The target is a DUF1330 domain-containing protein from Pseudomonadota.

Target sequence: MTAYLIVYRETPVTDPEAIAEYSRRNQENAPASQAQFSVVPRVVYGKAEGLEGPTPDGVVMLEFPTVEAARGWYESEAYQQAIPFRLKAAKWRVVLVEGLG

Starting nanobody, numbered sequentially along the chain: QVQLVESGGGLVQAGGSLRLSCAASGYIYGIIAMGWFRQAPGKEREGVAAMYLFFGVTLYADSVKGRFTISRDKGKNTVYLQMDSLKPEDTATYYCAARLLASRGGLYDHWGQGTQVTVSS

The predicted pose of the binder on its target:
Amino acid sequence: MTAYLIVYRETPVTDPEAIAEYSRRNQENAPASQAQFSVVPRVVYGKAEGLEGPTPDGVVMLEFPTVEAARGWYESEAYQQAIPFRLKAAKWRVVLVEGLG
Amino acid sequence: QVQLVESGGGLVQAGGSLRLSCAASGYIYGIIAMGWFRQAPGKEREGVAAMYLFFGVTLYADSVKGRFTISRDKGKNTVYLQMDSLKPEDTATYYCAARLLASRGGLYDHWGQGTQVTVSS
């Protein structure tokens, strides 16, 4: 079953240096992450419209071949080391959800 | 804090090629995507190609698919637009733009000065 990580940035960024460090680490790790976990980005901070409730400041949706791959990516050492920088920079909601395929 | 400098524009005959460069400096790790836009006289600015830097995803306008290629130089914070099989309709000022991770989603908020591309018959 495919799986999706859906990331909502619920507030504007308040620490641009922290979010830049998060970005730097993710850019460095992306080739390995794509090779190991088969991640496919489907939404990367595209323009969003809140149809009910407040509009999130940004949305990311990543597709994985399995829940295990998605969890593995999230729990990887490289990603876990980047998370504190992301959490400093804004408020977030991150959901792992099983798809239909 | 992000500065974008385009180069590589010029005059070329139809069927020819040009390669545009966009060098980014300053707050470069905040950049998540870089794109090329163009504007011909009397027309609206339109997107041409874009690249998301840490996923390697590329996007193209239908009018340039198969003819234009966006690419990145890993150590120089530079993206390129290789333009092949150029047509007179590709004549425009070409602009480089960047999206920052700190910006609200959907915005390109940093722009270069533009470089002229003219394709003669």

Every structure and effect on binding described here is a computer prediction rather than a measurement.

What happens when the binder takes I32V in CDR1 and V57F in CDR2?

Prediction: The modelled interface deteriorates. Binder I32 packs against target Y45, whereas valine, one carbon smaller, only grazes V44 and Y45. Binder F57 meets the same target residue, P41, as valine did. Lost packing at position 32 may be the cost, although the mutations are not tested apart. The starting design remains the template, the best design so far.

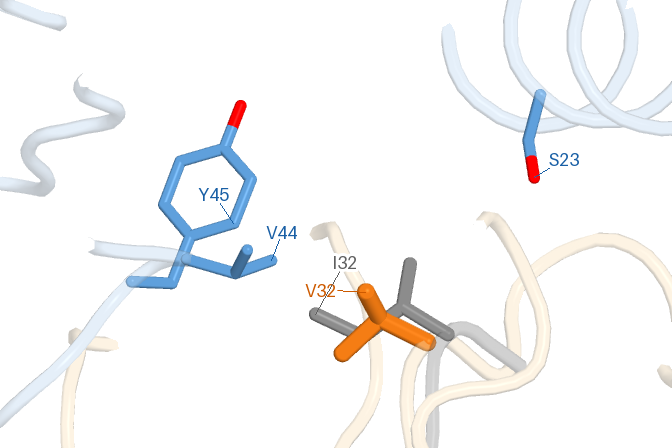
Binder I32V near target S23, V44 and Y45, with the old side chain gray, the new one orange and target residues blue. Each close-up shows one of several predicted models, with close polar atoms joined by dashes; a bond that most other predictions lack is treated as absent in the text.

How does the binder respond to Y52N in CDR2 with A102M and G105P in CDR3?

Prediction: This mutant's modelled interface deteriorates. Binder N52 hardly reaches target V44, where tyrosine packed. Binder M102 adds target P16 to its contact with V13, but P105 gives up glycine's backbone hydrogen bond to target D57, and binder S103 loses its bond to target R9. The losses cannot be assigned to one mutation.

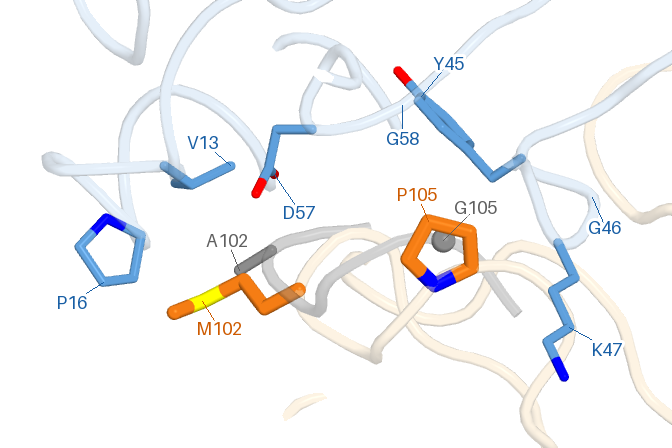
Binder G105P and A102M with target V13, P16, Y45, K47 and D57.

What about A102D on its own?

Prediction: The modelled interface deteriorates sharply, leaving no reliable pose. Binder A102 rests against target V13, a nonpolar loop residue. Burying a carboxylate there would mean stripping away its water, a plausible penalty in this template's arrangement of CDR3.

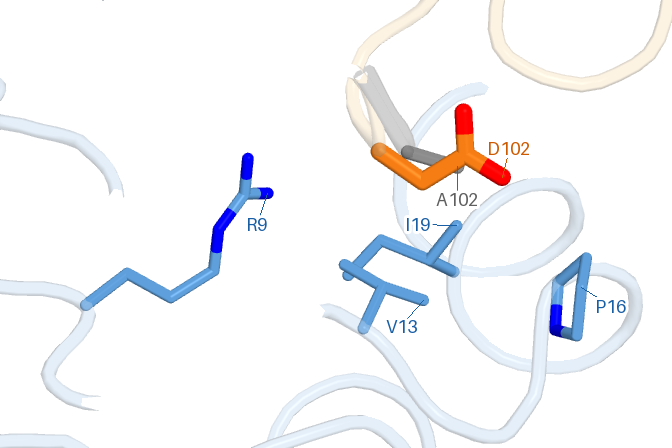
Binder A102D overlaid on the template's pose, near target R9, V13, P16 and I19.

Suppose the binder combines Y29V in CDR1 with L101Q and R104Y in CDR3. What follows?

Prediction: A large deterioration of the modelled interface, with no dependable placement. In the template, binder Y29 lies against A20 and R24 on a target helix, L101 packs among target I19, S23 and Y45, and R104 rests on target D57. Shrinking the ring, making the leucine site polar and removing a positive charge could each contribute.

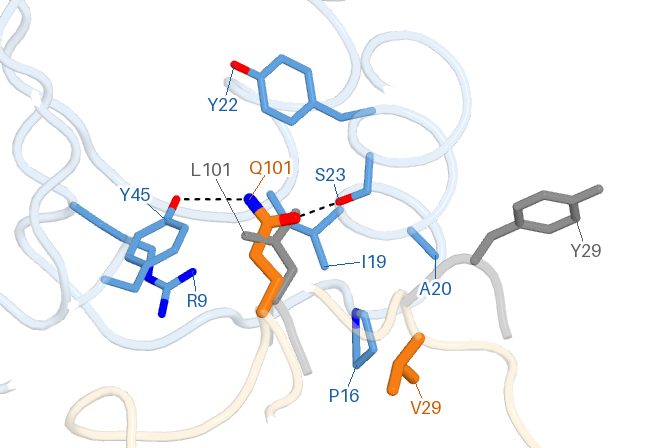
Binder L101Q and Y29V with target R9, I19, A20, S23 and Y45.

What does Y52W do in the binder's CDR2?

Prediction: The modelled interface deteriorates. Tryptophan packs against V44, on a target strand, just as tyrosine does, so the larger ring gains no new partner. The contacts do not explain the decline.

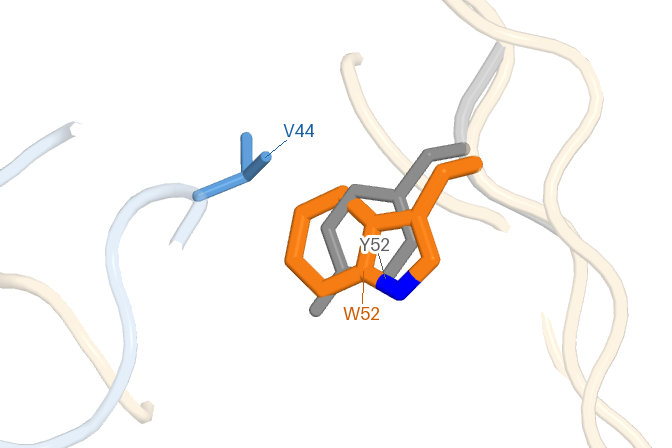
Binder Y52W beside target V44.

And Y52H, at the same position?

Prediction: Here too the modelled interface deteriorates. Histidine keeps the contact with target V44, and binder R99 even gains a hydrogen bond to that residue's backbone. With a larger and a smaller ring both falling short, tyrosine's particular shape or hydroxyl may matter.

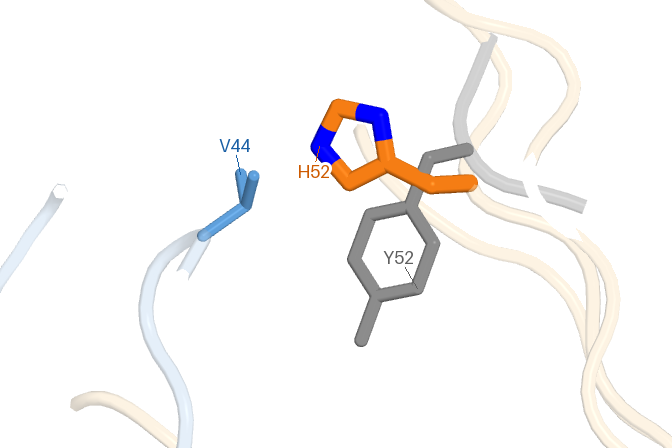
Binder Y52H beside target V44.

How does the binder fare with I31Q in CDR1 and F55V in CDR2?

Prediction: Its modelled interface deteriorates. The backbone of binder I31 hydrogen-bonds to target Q27, while Q31 makes no lasting contact. Binder F55 spans target P41, V44 and L62 and bonds through its backbone to Q34; valine retains only P41, probably being too short for this nonpolar patch. Binder Y27 also loses its hold on target P16.

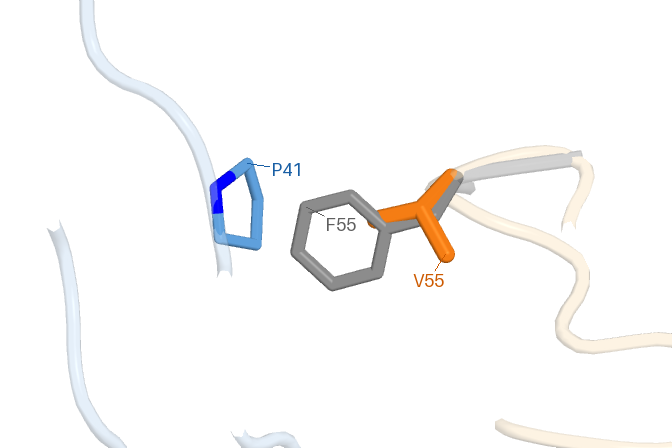
Binder F55V near target P41, with the old binder overlaid on the new pose.

What if the only mutation is I31L?

Prediction: The modelled interface deteriorates. Binder L31 merely brushes target S23 and Q27, and the backbone bond to Q27 disappears. Binder Y27 lets go of target P16, and binder Y29 loses its bond to target S23. Isoleucine branches closer to the backbone than leucine or glutamine, so it may help hold CDR1 in shape.

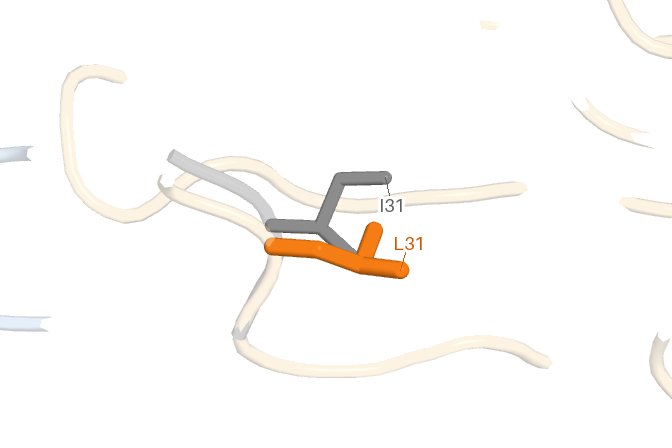
Binder I31L, with no target residue near enough to draw.

What comes of F54G in the binder's CDR2?

Prediction: The modelled interface improves, and this mutant becomes the template. Binder F54 packs against target N26 and Q27, whereas glycine only skims Q27 and A30. Less contact does not itself explain a gain. Perhaps the ring suits these polar neighbours poorly, or glycine lets the loop settle more comfortably.

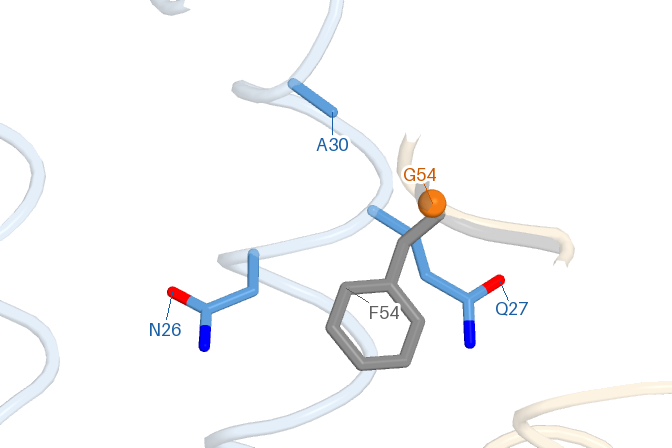
Binder F54G beside target N26, Q27 and A30.

With G54 in place, what do M34V in CDR1 and L101M in CDR3 bring?

Prediction: They improve the modelled interface, and both join the template. Binder position 34 has no steady contact with the target before or after. Binder M101 keeps leucine's backbone bond to target R9 and its packing on I19, S23 and Y45, and also reaches Y22. The flexible chain may fill this largely hydrophobic site better, though M34V could help indirectly.

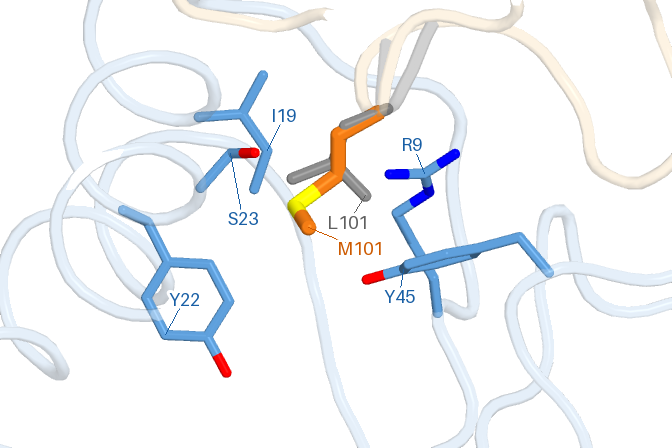
Binder L101M among target R9, I19, Y22, S23 and Y45.

Where do Y52K, A102L and G105I take the binder?

Prediction: The modelled interface deteriorates severely, and no trustworthy pose emerges. Lysine replaces the ring on target V44 with a charged chain. Leucine enlarges binder A102, which now packs against target V13 and P16, and isoleucine replaces the glycine bonded to target D57. Misplaced charge or crowding could be responsible.

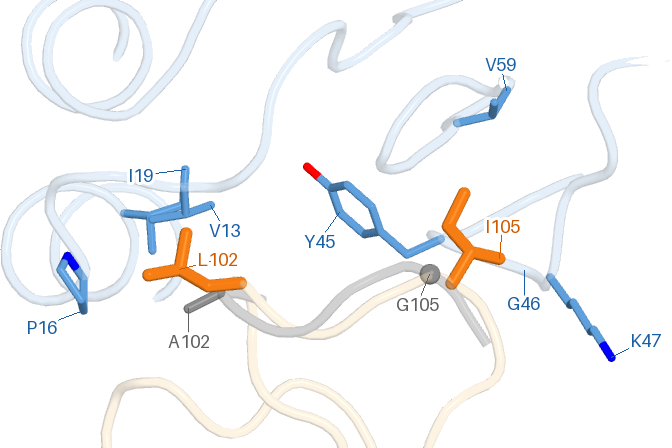
Binder G105I and A102L overlaid on the template's pose, near target V13, P16, Y45, G46 and K47.

What is the effect of R99W, R104N and G106V, all in the binder's CDR3?

Prediction: The modelled interface deteriorates so far that the pose is uncertain. In the template, binder R99 and G106 both hydrogen-bond to the backbone of target Y45, and binder R104 forms a salt bridge with target D57. Tryptophan lacks arginine's reach as a donor, asparagine lacks its charge, and valine may obstruct the close backbone approach that glycine allows. Their separate effects are unknown.

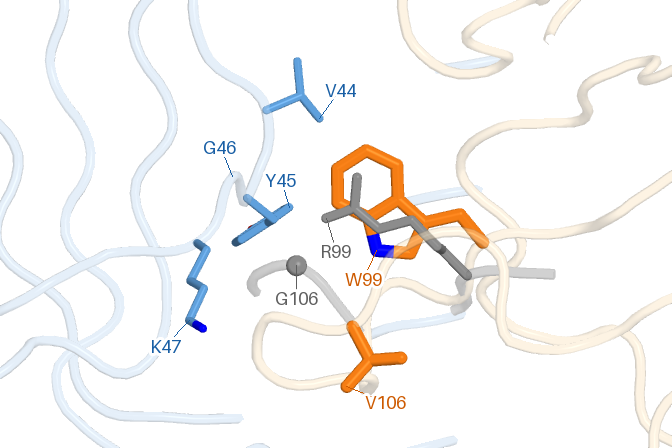
Binder R99W and G106V near target V44, Y45, G46 and K47.

How do Y52F and L53G play out in the binder's CDR2?

Prediction: The modelled interface deteriorates, although the contacts look much the same. Binder F52 still packs on target V44, and position 53 only grazes target Q27 with either residue. The missing hydroxyl or a looser loop might account for it.

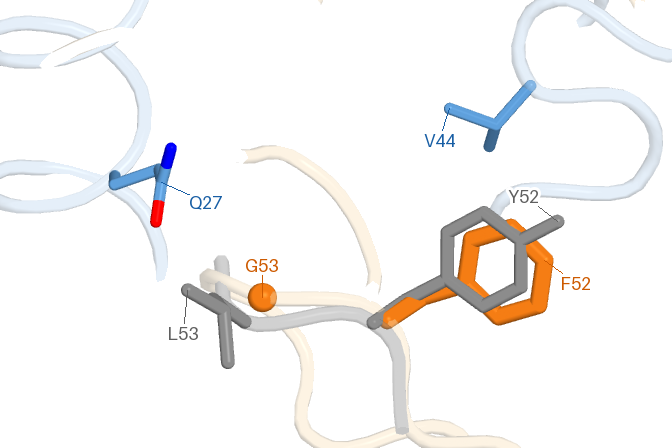
Binder Y52F and L53G with target Q27 and V44.

What about I32L, F55S and R104F, one in each of the binder's CDRs?

Prediction: A steep deterioration leaves the modelled interface without a credible pose. Binder F55 covers target A30, Q34, V39 and P41 in this template, a surface that small, polar serine is unlikely to span. The other mutations reshape the side chain on target Y45 and remove the charge paired with target D57, so F55S need not be the sole cause.

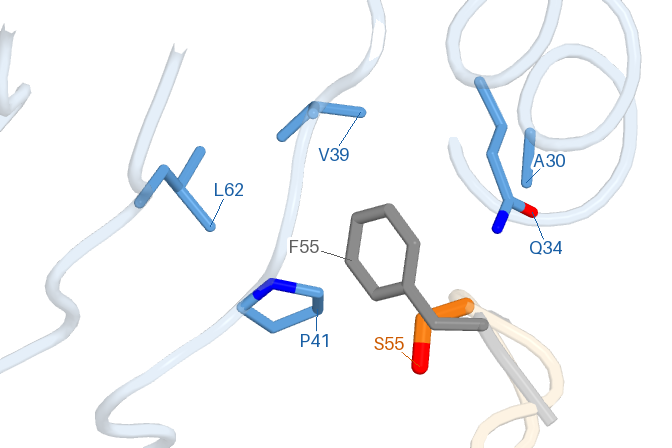
Binder F55S near target A30, Q34, V39, P41 and L62.

What happens with G56D in CDR2 and M101I and G105P in CDR3?

Prediction: The modelled interface improves, and all three mutations enter the template. Binder D56, like glycine, makes no steady target contact. Binder I101 gives up target Y22 but keeps R9, I19, S23 and Y45. Binder P105 trades the backbone bond to target D57 for packing against Y45 and D57, and its ring may stiffen the loop. No mutation can be credited alone, but the earlier decline with G105P evidently does not rule out proline here.

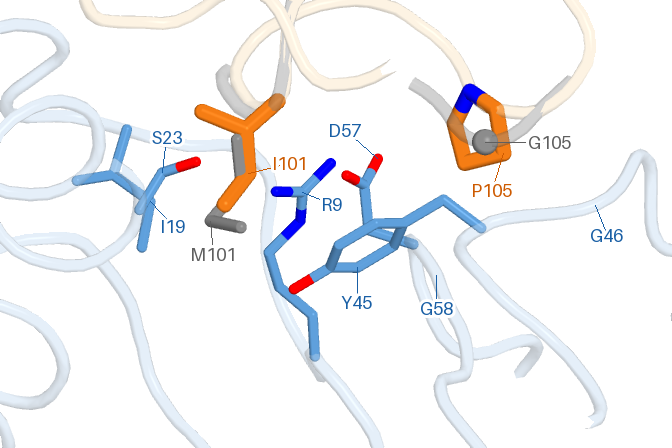
Binder M101I and G105P with target R9, I19, S23, Y45 and D57.

How much does Y108F in the binder's CDR3 matter?

Prediction: The modelled interface is essentially unchanged. Neither ring makes a lasting contact with the target, which would explain why the hydroxyl seems dispensable. The template keeps Y108.

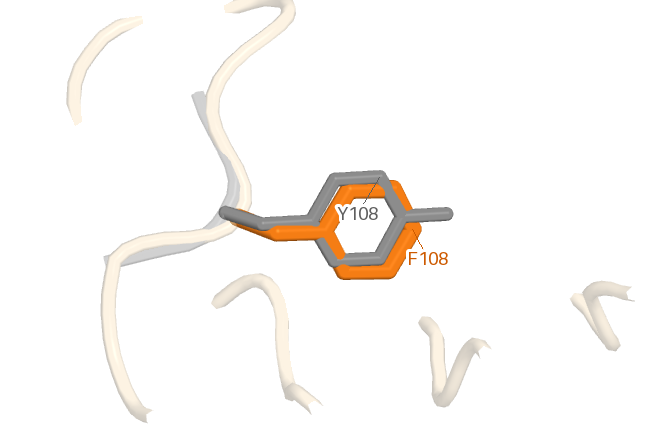
Binder Y108F, with no target residue within drawing range.

What results from V57Y, R99K and A102D together in the binder?

Prediction: The modelled interface holds about level, so the template stays. Binder Y57 adds target V40 to P41, while K99 loses arginine's bonds to the backbone of target V44 and Y45. Binder D102 keeps target V13 but not P16. Elsewhere, binder Y27 and Y29 regain hydrogen bonds to the target as binder F55 loses some packing. Gains may offset losses, and the heavy cost of A102D seen earlier appears to depend on its surroundings.

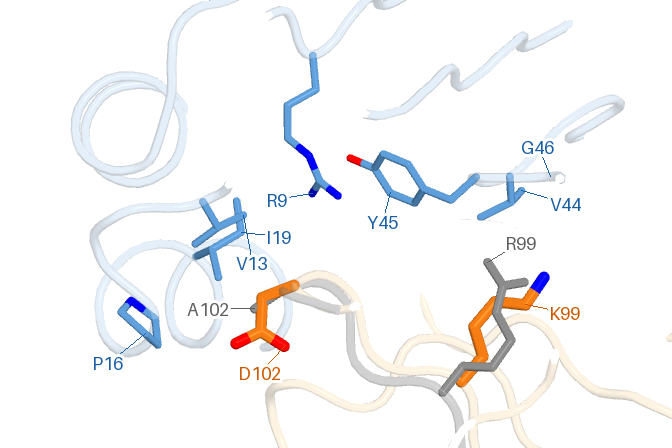
Binder A102D and R99K with target R9, V13, P16, V44 and Y45.

And if the binder pairs A102D with P105T?

Prediction: The modelled interface deteriorates. Binder D102 again keeps only target V13, and T105 just brushes target K47, abandoning proline's packing on Y45 and D57. Binder Y27 and Y29 regain their bonds, but F55 loses target A30, Q34 and V39. Losing proline is a plausible cause, though this mutant does not isolate it.

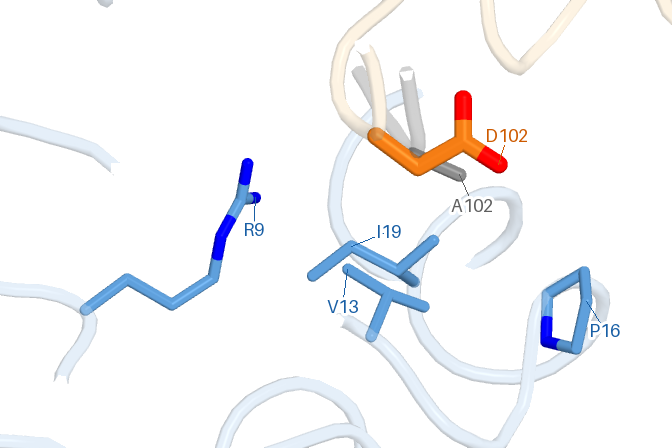
Binder A102D near target R9, V13, P16 and I19.

The best design overall carries M34V, F54G, G56D, L101I and G105P. Its modelled interface is greatly improved over the start and is predicted with confidence.

Final sequence: QVQLVESGGGLVQAGGSLRLSCAASGYIYGIIAVGWFRQAPGKEREGVAAMYLGFDVTLYADSVKGRFTISRDKGKNTVYLQMDSLKPEDTATYYCAARLIASRPGLYDHWGQGTQVTVSS

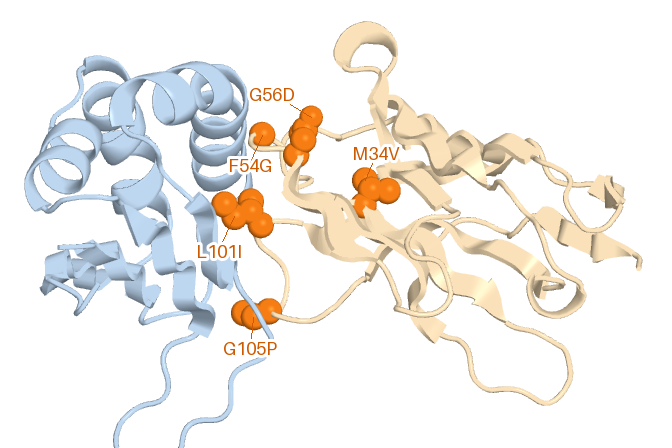
The final complex, with the target pale blue, the binder pale orange and the side chains that differ from the start as orange spheres.

What, then, does this target want from a binder? In CDR3, the predictions favor a hydrophobic side chain at 101 against target I19, S23 and Y45, and a small alanine at 102 beside target V13 and P16. Backbone hydrogen bonds run from binder 101 and 103 to target R9, and from G106 to target Y45. Arginine suits position 99, reaching the backbone of target V44 and Y45, while proline at 105 can pack against target Y45 and D57.

In CDR2, they favor tyrosine at 52 on target V44, glycine over phenylalanine at 54, and a broad nonpolar ring at 55 across target A30, Q34, V39 and P41. In CDR1, they favor keeping I31, whose backbone bonds to target Q27, and the best design retains Y27 and Y29 against target A20 and R24.

The predictions argue against other rings at binder position 52, leucine at 31 and, depending on context, aspartate at 102. Small side chains at 55, a polar one at 101 and replacements for R104 also look risky, although these appear only alongside other mutations.